# Reshaping a minibinder against the phage activator Ogr/delta

The surface covered by the binder lay toward the C-terminal end of the phage transcriptional activator Ogr/delta from Pseudomonas. It was largely helical, with leucines, phenylalanines and a valine set among charged and polar side chains. A 90-residue minibinder met it mainly with its second, third and fourth helices.

Target sequence: MRIYCPECDSKARIATREEISRQFVKLYCQCTNGHCGQRFVMQLTFSHALLGPSSPLDKLLFDRLREMPSKERRTLFDQLESVTVADRSA

Starting binder: SNKEKEEEAEVEFMVDELLDIAEEAEENGGVTEETAEKIAKIFLKLLEIAPKNPKLLKKFIEKVAKNPKARKLMGAKAAKMIAYAKRHLS

Structure prediction before any mutation:
Amino acid sequence: MRIYCPECDSKARIATREEISRQFVKLYCQCTNGHCGQRFVMQLTFSHALLGPSSPLDKLLFDRLREMPSKERRTLFDQLESVTVADRSA
Amino acid sequence: SNKEKEEEAEVEFMVDELLDIAEEAEENGGVTEETAEKIAKIFLKLLEIAPKNPKLLKKFIEKVAKNPKARKLMGAKAAKMIAYAKRHLS
């Protein structure tokens, strides 16, 4: 993983990592440019899964889909598929 | 009735909101976390509307489908929802 200094755009190194949780890590960084020497903090955070809900509201949305009667869910998806299909051949 | 007028106004607001999101995403070169939350909120409202007023849901989809940018955003989100349901809810 490559990190660059926000002051001079030189390479920076990760000196220390602080795991706040399994999904949130603070990276204590130092610029390698001897004329800069800036120290700064970067954050590594879980954003979202690519195979499922990607946010807290997405989790709620998918939970509501799960609770929806399957007939109503199917009807909804039939309507939504009209916008997921690029074209009708005609 | 006042209830029907309120529901139609809410749908028109949701259409306008999704159109604004589509412009915002194009300017940003993608969907931001804030924009993704707004899209999830719109879809949560659609899940509430669908069983109660299917005609209003159809109207929303038709209006969104007229705008290519909004159609792509809605289609991408809908595709993720459908894929999720096929993997987890069948």
């Amino acid at each position: 993983m490559r990190i660059y200094c926000p002051e001079c755009d030189s390479k920076a190194r990760i000196a220390t990592r602080e795991e706040i949780s399994r999904q949130f890590v603070k990276l204590y960084c130092q610029c390698t440019n001897g004329h800069c020497g800036q120290r700064f903090v970067m954050q590594l955070t879980f954003s979202h899964a690519l195979l499922g809900p990607s946010s807290p509201l997405d989790k709620l949305l998918f939970d509501r889909l799960r609770e929806m009667p399957s007939k109503e869910r199917r009807t909804l998806f039939d309507q939504l598929e009209s916008v997921t299909v690029a074209d009708r051949s005609a | 009735s006042n209830k029907e007028k309120e529901e139609e106004a809410e749908v028109e607001f949701m259409v306008d909101e999704l159109l604004d999101i589509a412009e915002e995403a194009e300017e940003n070169g993608g969907v931001t976390e804030e924009t993704a939350e707004k899209i999830a909120k719109i879809f949560l409202k659609l899940l509430e509307i669908a069983p109660k007023n299917p005609k209003l849901l159809k109207k929303f989809i038709e209006k969104v489908a007229k705008n290519p940018k909004a159609r792509k955003l809605m289609g991408a989100k809908a595709a993720k929802m459908i894929a999720y349901a096929k993997r987890h809810l069948s």

Nothing was measured: every structure and outcome here came from computational prediction. Each variant was compared with the parent sequence, the best design up to that point.

## 1. Positions 55 and 65

With K to E at position 55 and A to K at position 65, the binder was predicted to bind more tightly. In helix 3, A65 had only grazed target V83, whereas the longer lysine lay against both S82 and V83. Binder position 55 made no lasting contact either way, so the lysine's reach was the likelier cause, though it was not tested alone. This variant became the parent sequence.

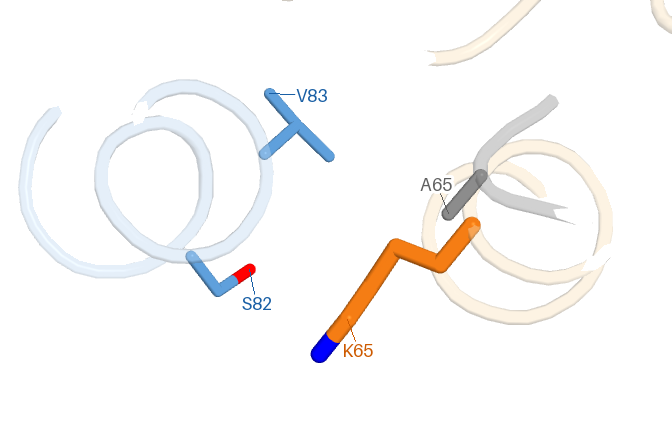
A to K at position 65 beside target S82 and V83, with the old side chain gray, the new one orange and target residues blue. Each close-up shows one of several predicted models, with close polar atoms joined by dashes; the text goes by what most predictions agree on, which may be fewer bonds.

## 2. Positions 47 and 87

The variant with L to A at position 47 and R to K at position 87 underperformed the parent in predicted binding and was dropped. L47, in helix 2, had nestled against target L61, R64, L65 and M68; alanine merely brushed M68 and L76. Binder position 87 stayed out of contact. Lost hydrophobic burial probably outweighed the new contacts that appeared elsewhere.

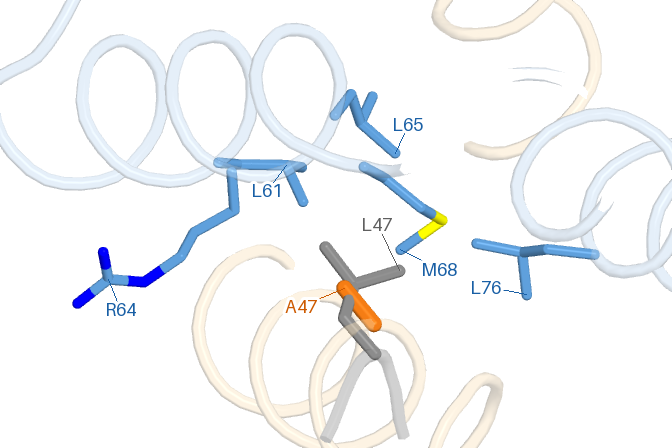
L to A at position 47, with target L61, R64, L65, M68 and L76.

## 3. Positions 44 and 88

Replacing L with F at position 44 and H with Y at position 88 was predicted to be detrimental, and the parent stood. The helix 2 phenylalanine kept leucine's contacts with target L60 and L61 and added R64, but binder M74 lost target V83. Neither residue at position 88 engaged the target. The rigid ring may have fitted less well despite touching more.

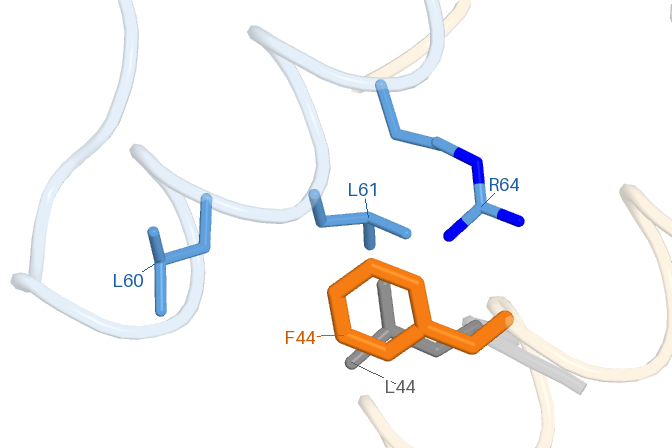
L to F at position 44, with target L60, L61 and R64.

## 4. Positions 71, 80 and 81

Modeling suggested that, upon R to Y at position 71, K to H at position 80 and M to V at position 81, the binder lost affinity. In helix 4, Y71 kept arginine's hydrogen bond to the backbone of target S82 but not V85. H80 gained contact with target L51 and F62 and bonded to the G52 backbone. V81 kept target F62 and F77 but fell short of L61 and L65, a plausible cost of shortening methionine. None was kept.

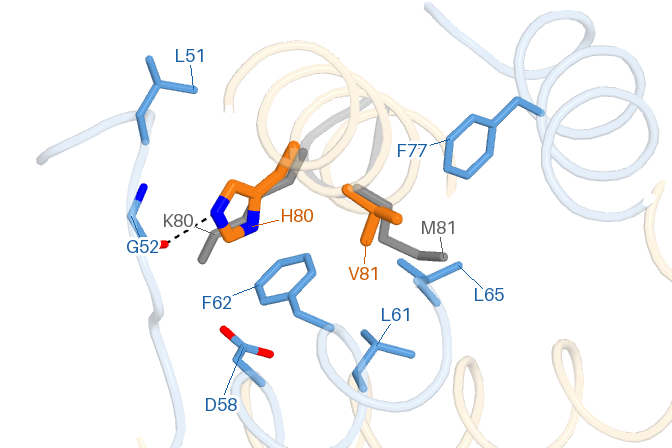
M to V at position 81 and K to H at position 80, with target L51, G52, D58, L61, F62, L65 and F77.

## 5. Positions 43 and 88

A variant built with F to M at position 43 and H to Y at position 88 was a weaker predicted binder than the parent and was set aside. Methionine met the same target leucines as phenylalanine, L61 and L80, and Y88 again found no partner. The contacts did not explain the loss.

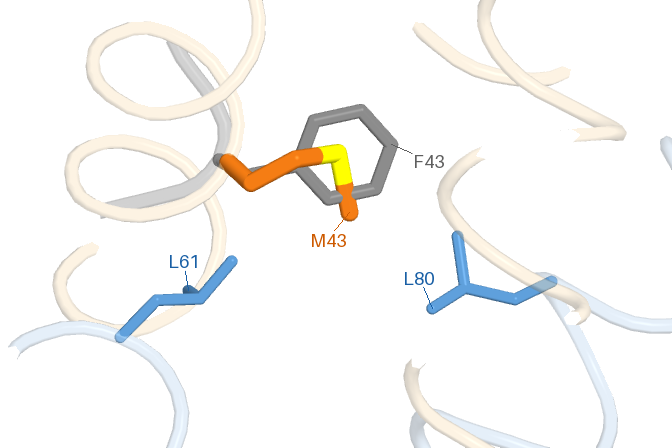
F to M at position 43, with target L61 and L80.

## 6. Positions 44 and 77

Once L to D at position 44 and K to Q at position 77 were introduced, the binder was expected to bind far more loosely. It could not be placed reliably on the target. Aspartate put a charge where leucine had met target L60 and L61, while glutamine removed the charge behind the salt bridge to target D58. Either could have been damaging, and both were discarded.

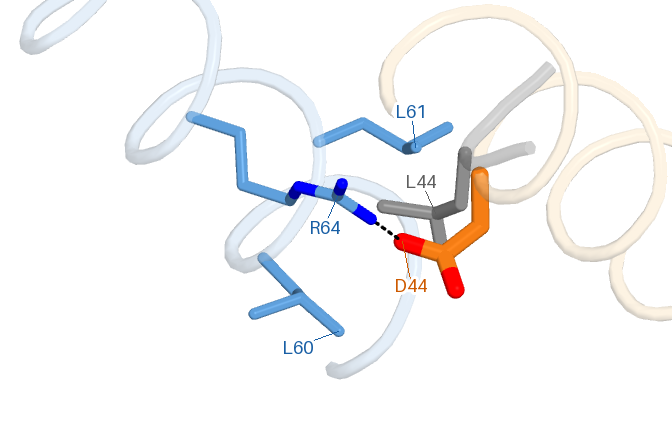
L to D at position 44, with target L60, L61 and R64.

## 7. Positions 44 and 89

With L to F at positions 44 and 89, computed binding fell below that of the parent, which was retained. F44 added target L57 to L60 and L61, and F89, in the terminal loop, kept leucine's partners, target L65, R66 and R73. Binder Y84 lost its hydrogen bond to target R66, although the backbone of binder H88 gained one. The bulkier rings seemed to rearrange the interface without improving it.

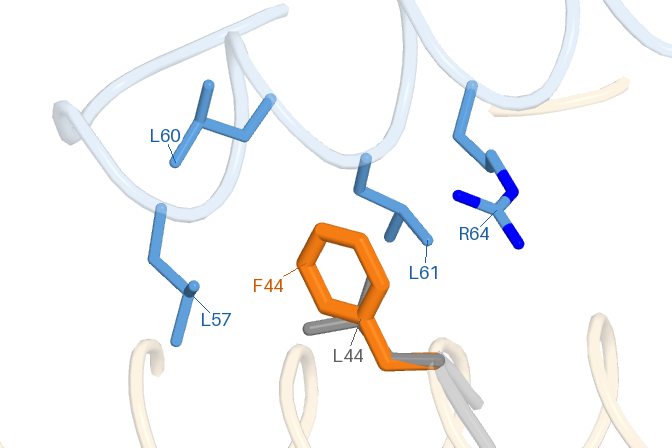
L to F at position 44, with target L57, L60, L61 and R64.

## 8. Positions 44, 49 and 86

The prediction for L to F at position 44, I to M at position 49 and K to Q at position 86 was unfavorable. Only F44 touched the target, again at L57, L60 and L61, while binder I61 lost target Q79 and binder M74 lost V83. Phenylalanine had now fared worse with different companions each time, suggesting a site better shaped for leucine. The parent was unchanged.

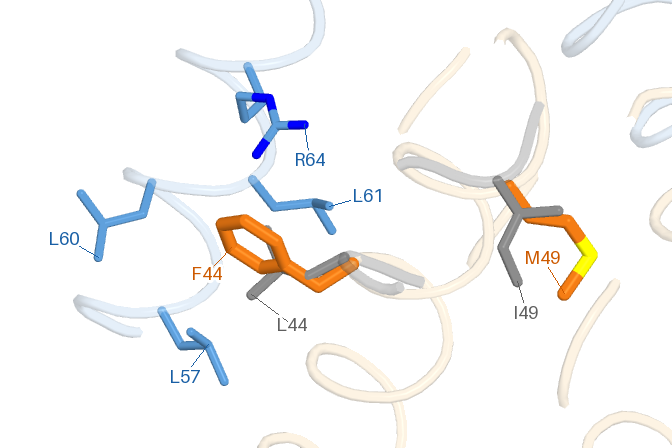
L to F at position 44 and I to M at position 49, with target L57, L60, L61 and R64.

## 9. Positions 36, 74, 80 and 85

Upon A to R at position 36, M to F at position 74, K to E at position 80 and A to G at position 85, the binder gained predicted affinity. F74 spanned target L80 and V83, where methionine had reached only V83, and R36 skimmed target S54. E80 settled against target F62, though close to the like charge of D58, and G85 gave up most of alanine's contact with target F77. Broader hydrophobic cover by F74 may have offset these costs, but no replacement was isolated. All were carried forward.

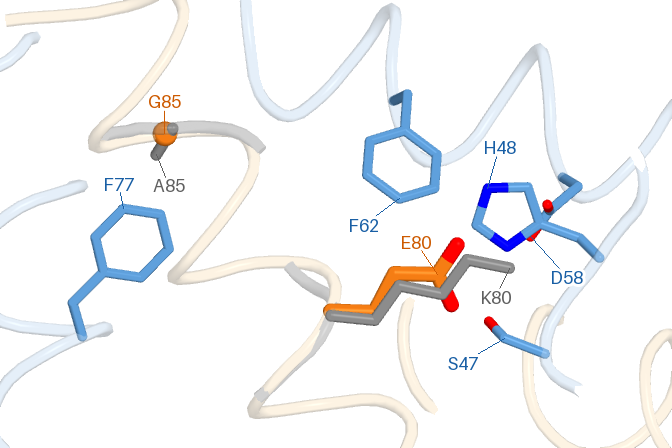
K to E at position 80 and A to G at position 85, with target S47, H48, D58, F62 and F77 and the old binder laid onto the new pose.

## 10. Positions 36, 80 and 81

Built with R to E at position 36, E to R at position 80 and M to K at position 81, this variant was predicted to be much weaker and was dropped. No dependable pose emerged. M81 had lain against target L61, F62 and L65, where lysine's charge would be costly to bury, but the accompanying charge reversals could also have contributed.

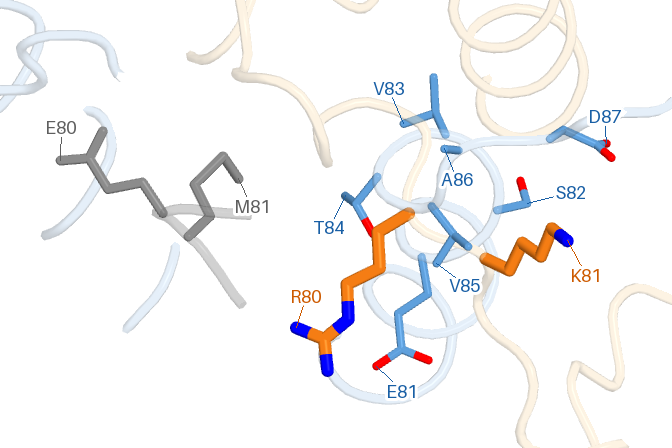
M to K at position 81 and E to R at position 80, laid onto the earlier design's pose, with target E81 through D87.

## 11. Positions 33 and 75

After E to V at position 33 and G to A at position 75, the modeled binding tightened. G75, in helix 4, had scarcely reached target V83 and T84; alanine rested against both and against D87. Its methyl group plausibly filled a small gap, and alanine also favors helices. Position 33 lost a faint contact with target S54, to which binder R36 now hydrogen-bonded. Both replacements entered the parent sequence.

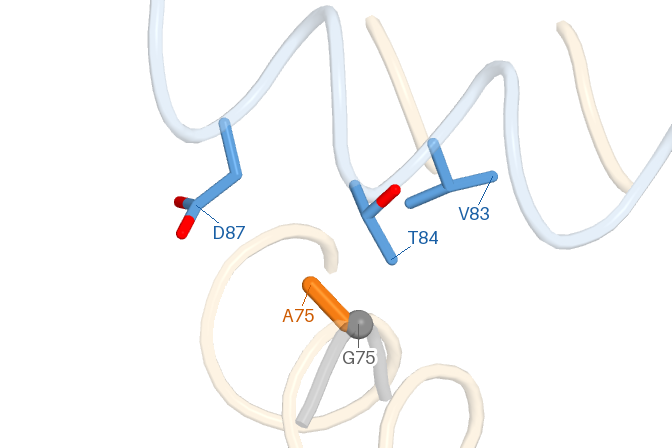
G to A at position 75, with target V83, T84 and D87.

## 12. Positions 44, 72 and 82

With L to A at position 44, K to I at position 72 and I to F at position 82, predicted binding fell far short of the parent's, and the pose was uncertain. L44 had covered target L60, L61 and R64, I82 had fitted against target F77, L80 and E81, and K72 had only grazed target D87. A cavity at position 44 or crowding at position 82 could have been responsible. The variant was discarded.

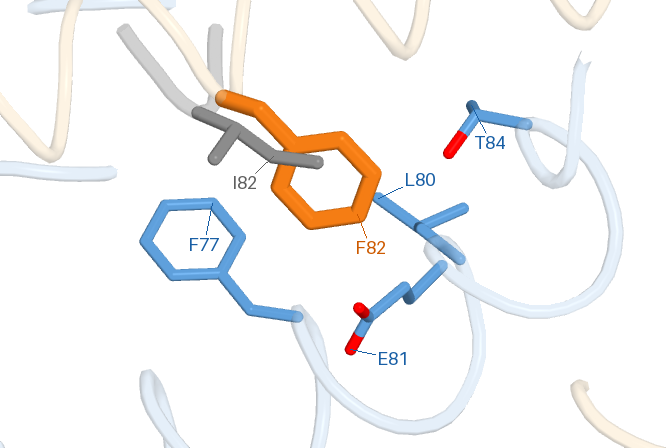
I to F at position 82, with target F77, L80, E81 and T84.

## 13. Positions 57 and 65

Replacing L with F at position 57 and K with M at position 65 was computed to be detrimental, so neither was kept. F57, in helix 3, added target L76 to Q79, but binder L47 lost L76. M65 retained target V83 and A86 while losing S82, a polar partner that lysine may have suited better.

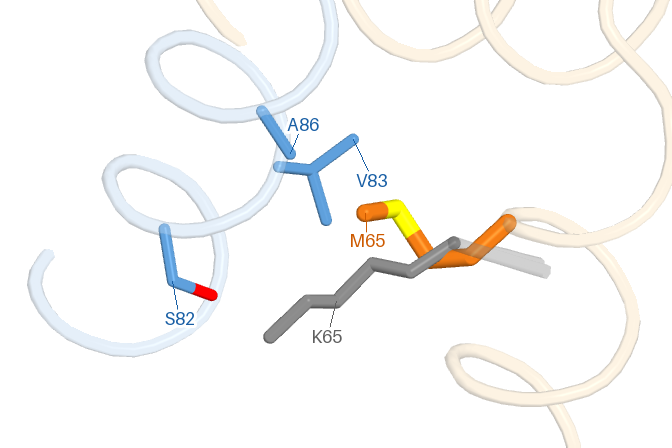
K to M at position 65, with target S82, V83 and A86.

## 14. Positions 36 and 78

Modeling indicated a large loss of affinity upon R to Q at position 36 and A to F at position 78. Glutamine lost arginine's hydrogen bond to target S54 and salt bridge to D58. In helix 4, A78 had sat against target L80; phenylalanine also reached F77 and E81, but binder F43, K65 and R71 each lost a contact. The ring may have wedged the surfaces apart. The parent stood.

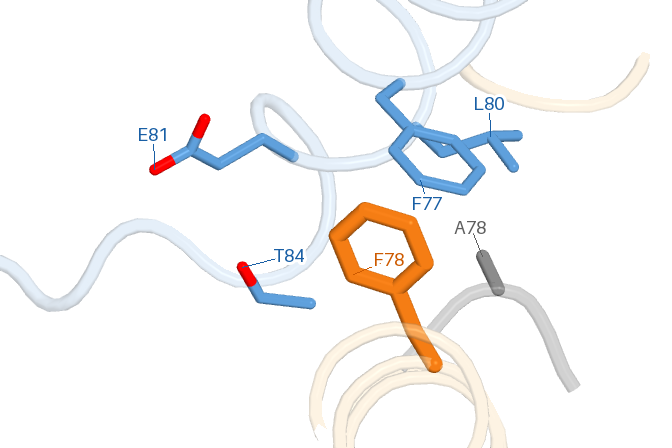
A to F at position 78, with target F77, L80, E81 and T84.

## 15. Positions 75 and 78

The variant carrying A to Y at position 75 and A to L at position 78 was a far weaker predicted binder and was abandoned. Y75 kept target T84 but lost V83 and D87. L78 spread from target L80 onto F77 and E81, while binder K41, F43 and L47 each lost a contact. With R36 intact this time, the result strengthened the inference that this face of helix 4 had little room.

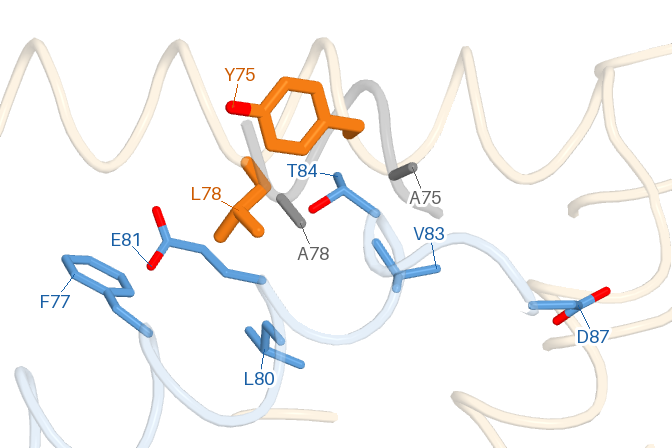
A to L at position 78 and A to Y at position 75, with target F77, L80, E81, V83, T84 and D87.

## 16. Positions 37, 46 and 51

With E to D at position 37, L to V at position 46 and P to S at position 51, all in helix 2, the binder was predicted to bind more tightly. D37 kept the hydrogen bond to target S55 and added one to the L57 backbone, as short acidic side chains often do near the start of a helix. S51 hydrogen-bonded to target E72, which proline had hardly reached, and V46 brushed target L76. The new bonds probably outweighed the one lost between binder R36 and target S54. This became the parent sequence.

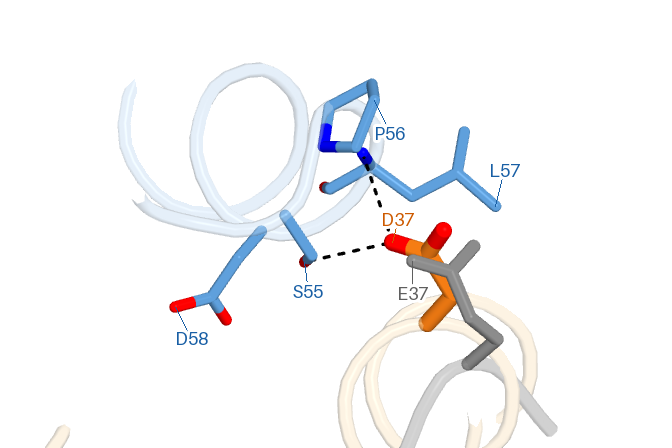
E to D at position 37, with target S55, P56, L57 and D58.

## 17. Positions 40 and 44

With A to G at position 40 and L to V at position 44, modeled binding trailed the parent's. G40 kept only a trace of alanine's contact with target L57. V44 merely grazed target L57 and L61, where leucine had covered L60, L61 and R64, and binder D37 lost its bond to target S55. The smaller side chains apparently left helix 2 poorly seated, and neither was kept.

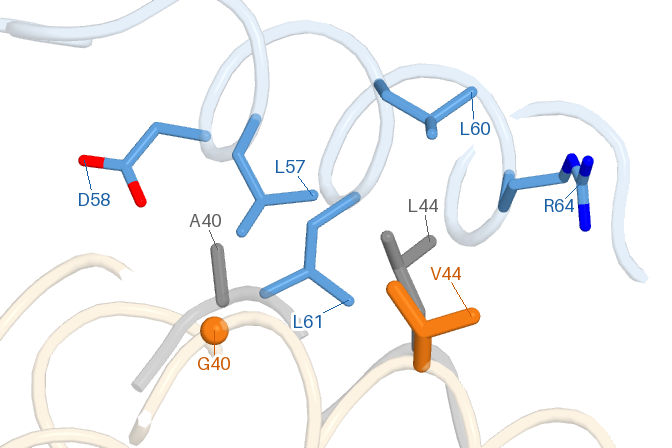
L to V at position 44 and A to G at position 40, with target L57, D58, L60, L61 and R64.

## What this target wants from a binder

Variant 16 was the best overall, with a confidently modeled interface and far better predicted binding than the start.

Final binder: SNKEKEEEAEVEFMVDELLDIAEEAEENGGVTVETRDKIAKIFLKVLEIASKNPELLKKFIEKVKKNPKARKLFAAKAAEMIAYGKRHLS

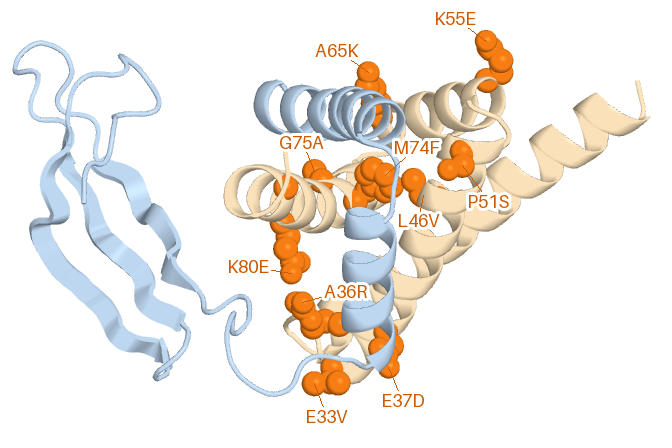
The whole final complex, with the target pale blue, the binder pale orange and side chains that differ from the start as orange spheres.

Because replacements came in groups, the preferences at single positions remained inferences. The predictions favored a closely fitted hydrophobic core: binder F43, L44, L47 and M81 around target L60, L61, F62 and L65, with F74 and I82 covering target L80 and its neighbors. They favored alanine at binder positions 40, 75 and 78, where the helices came close.

At the edges, the favored design paired binder D37 with target S55 and the L57 backbone, S51 with target E72, K65 with target S82, R71 with target D87, K77 with target D58, and Y84 with target R66.

The predictions argued against shortening or charging the core side chains at binder positions 44 and 81, trimming L47, placing a ring at position 44, or adding bulk at positions 75 and 78. A side chain that touched more of the target often came with lost contacts elsewhere, and those variants tended to fare worse.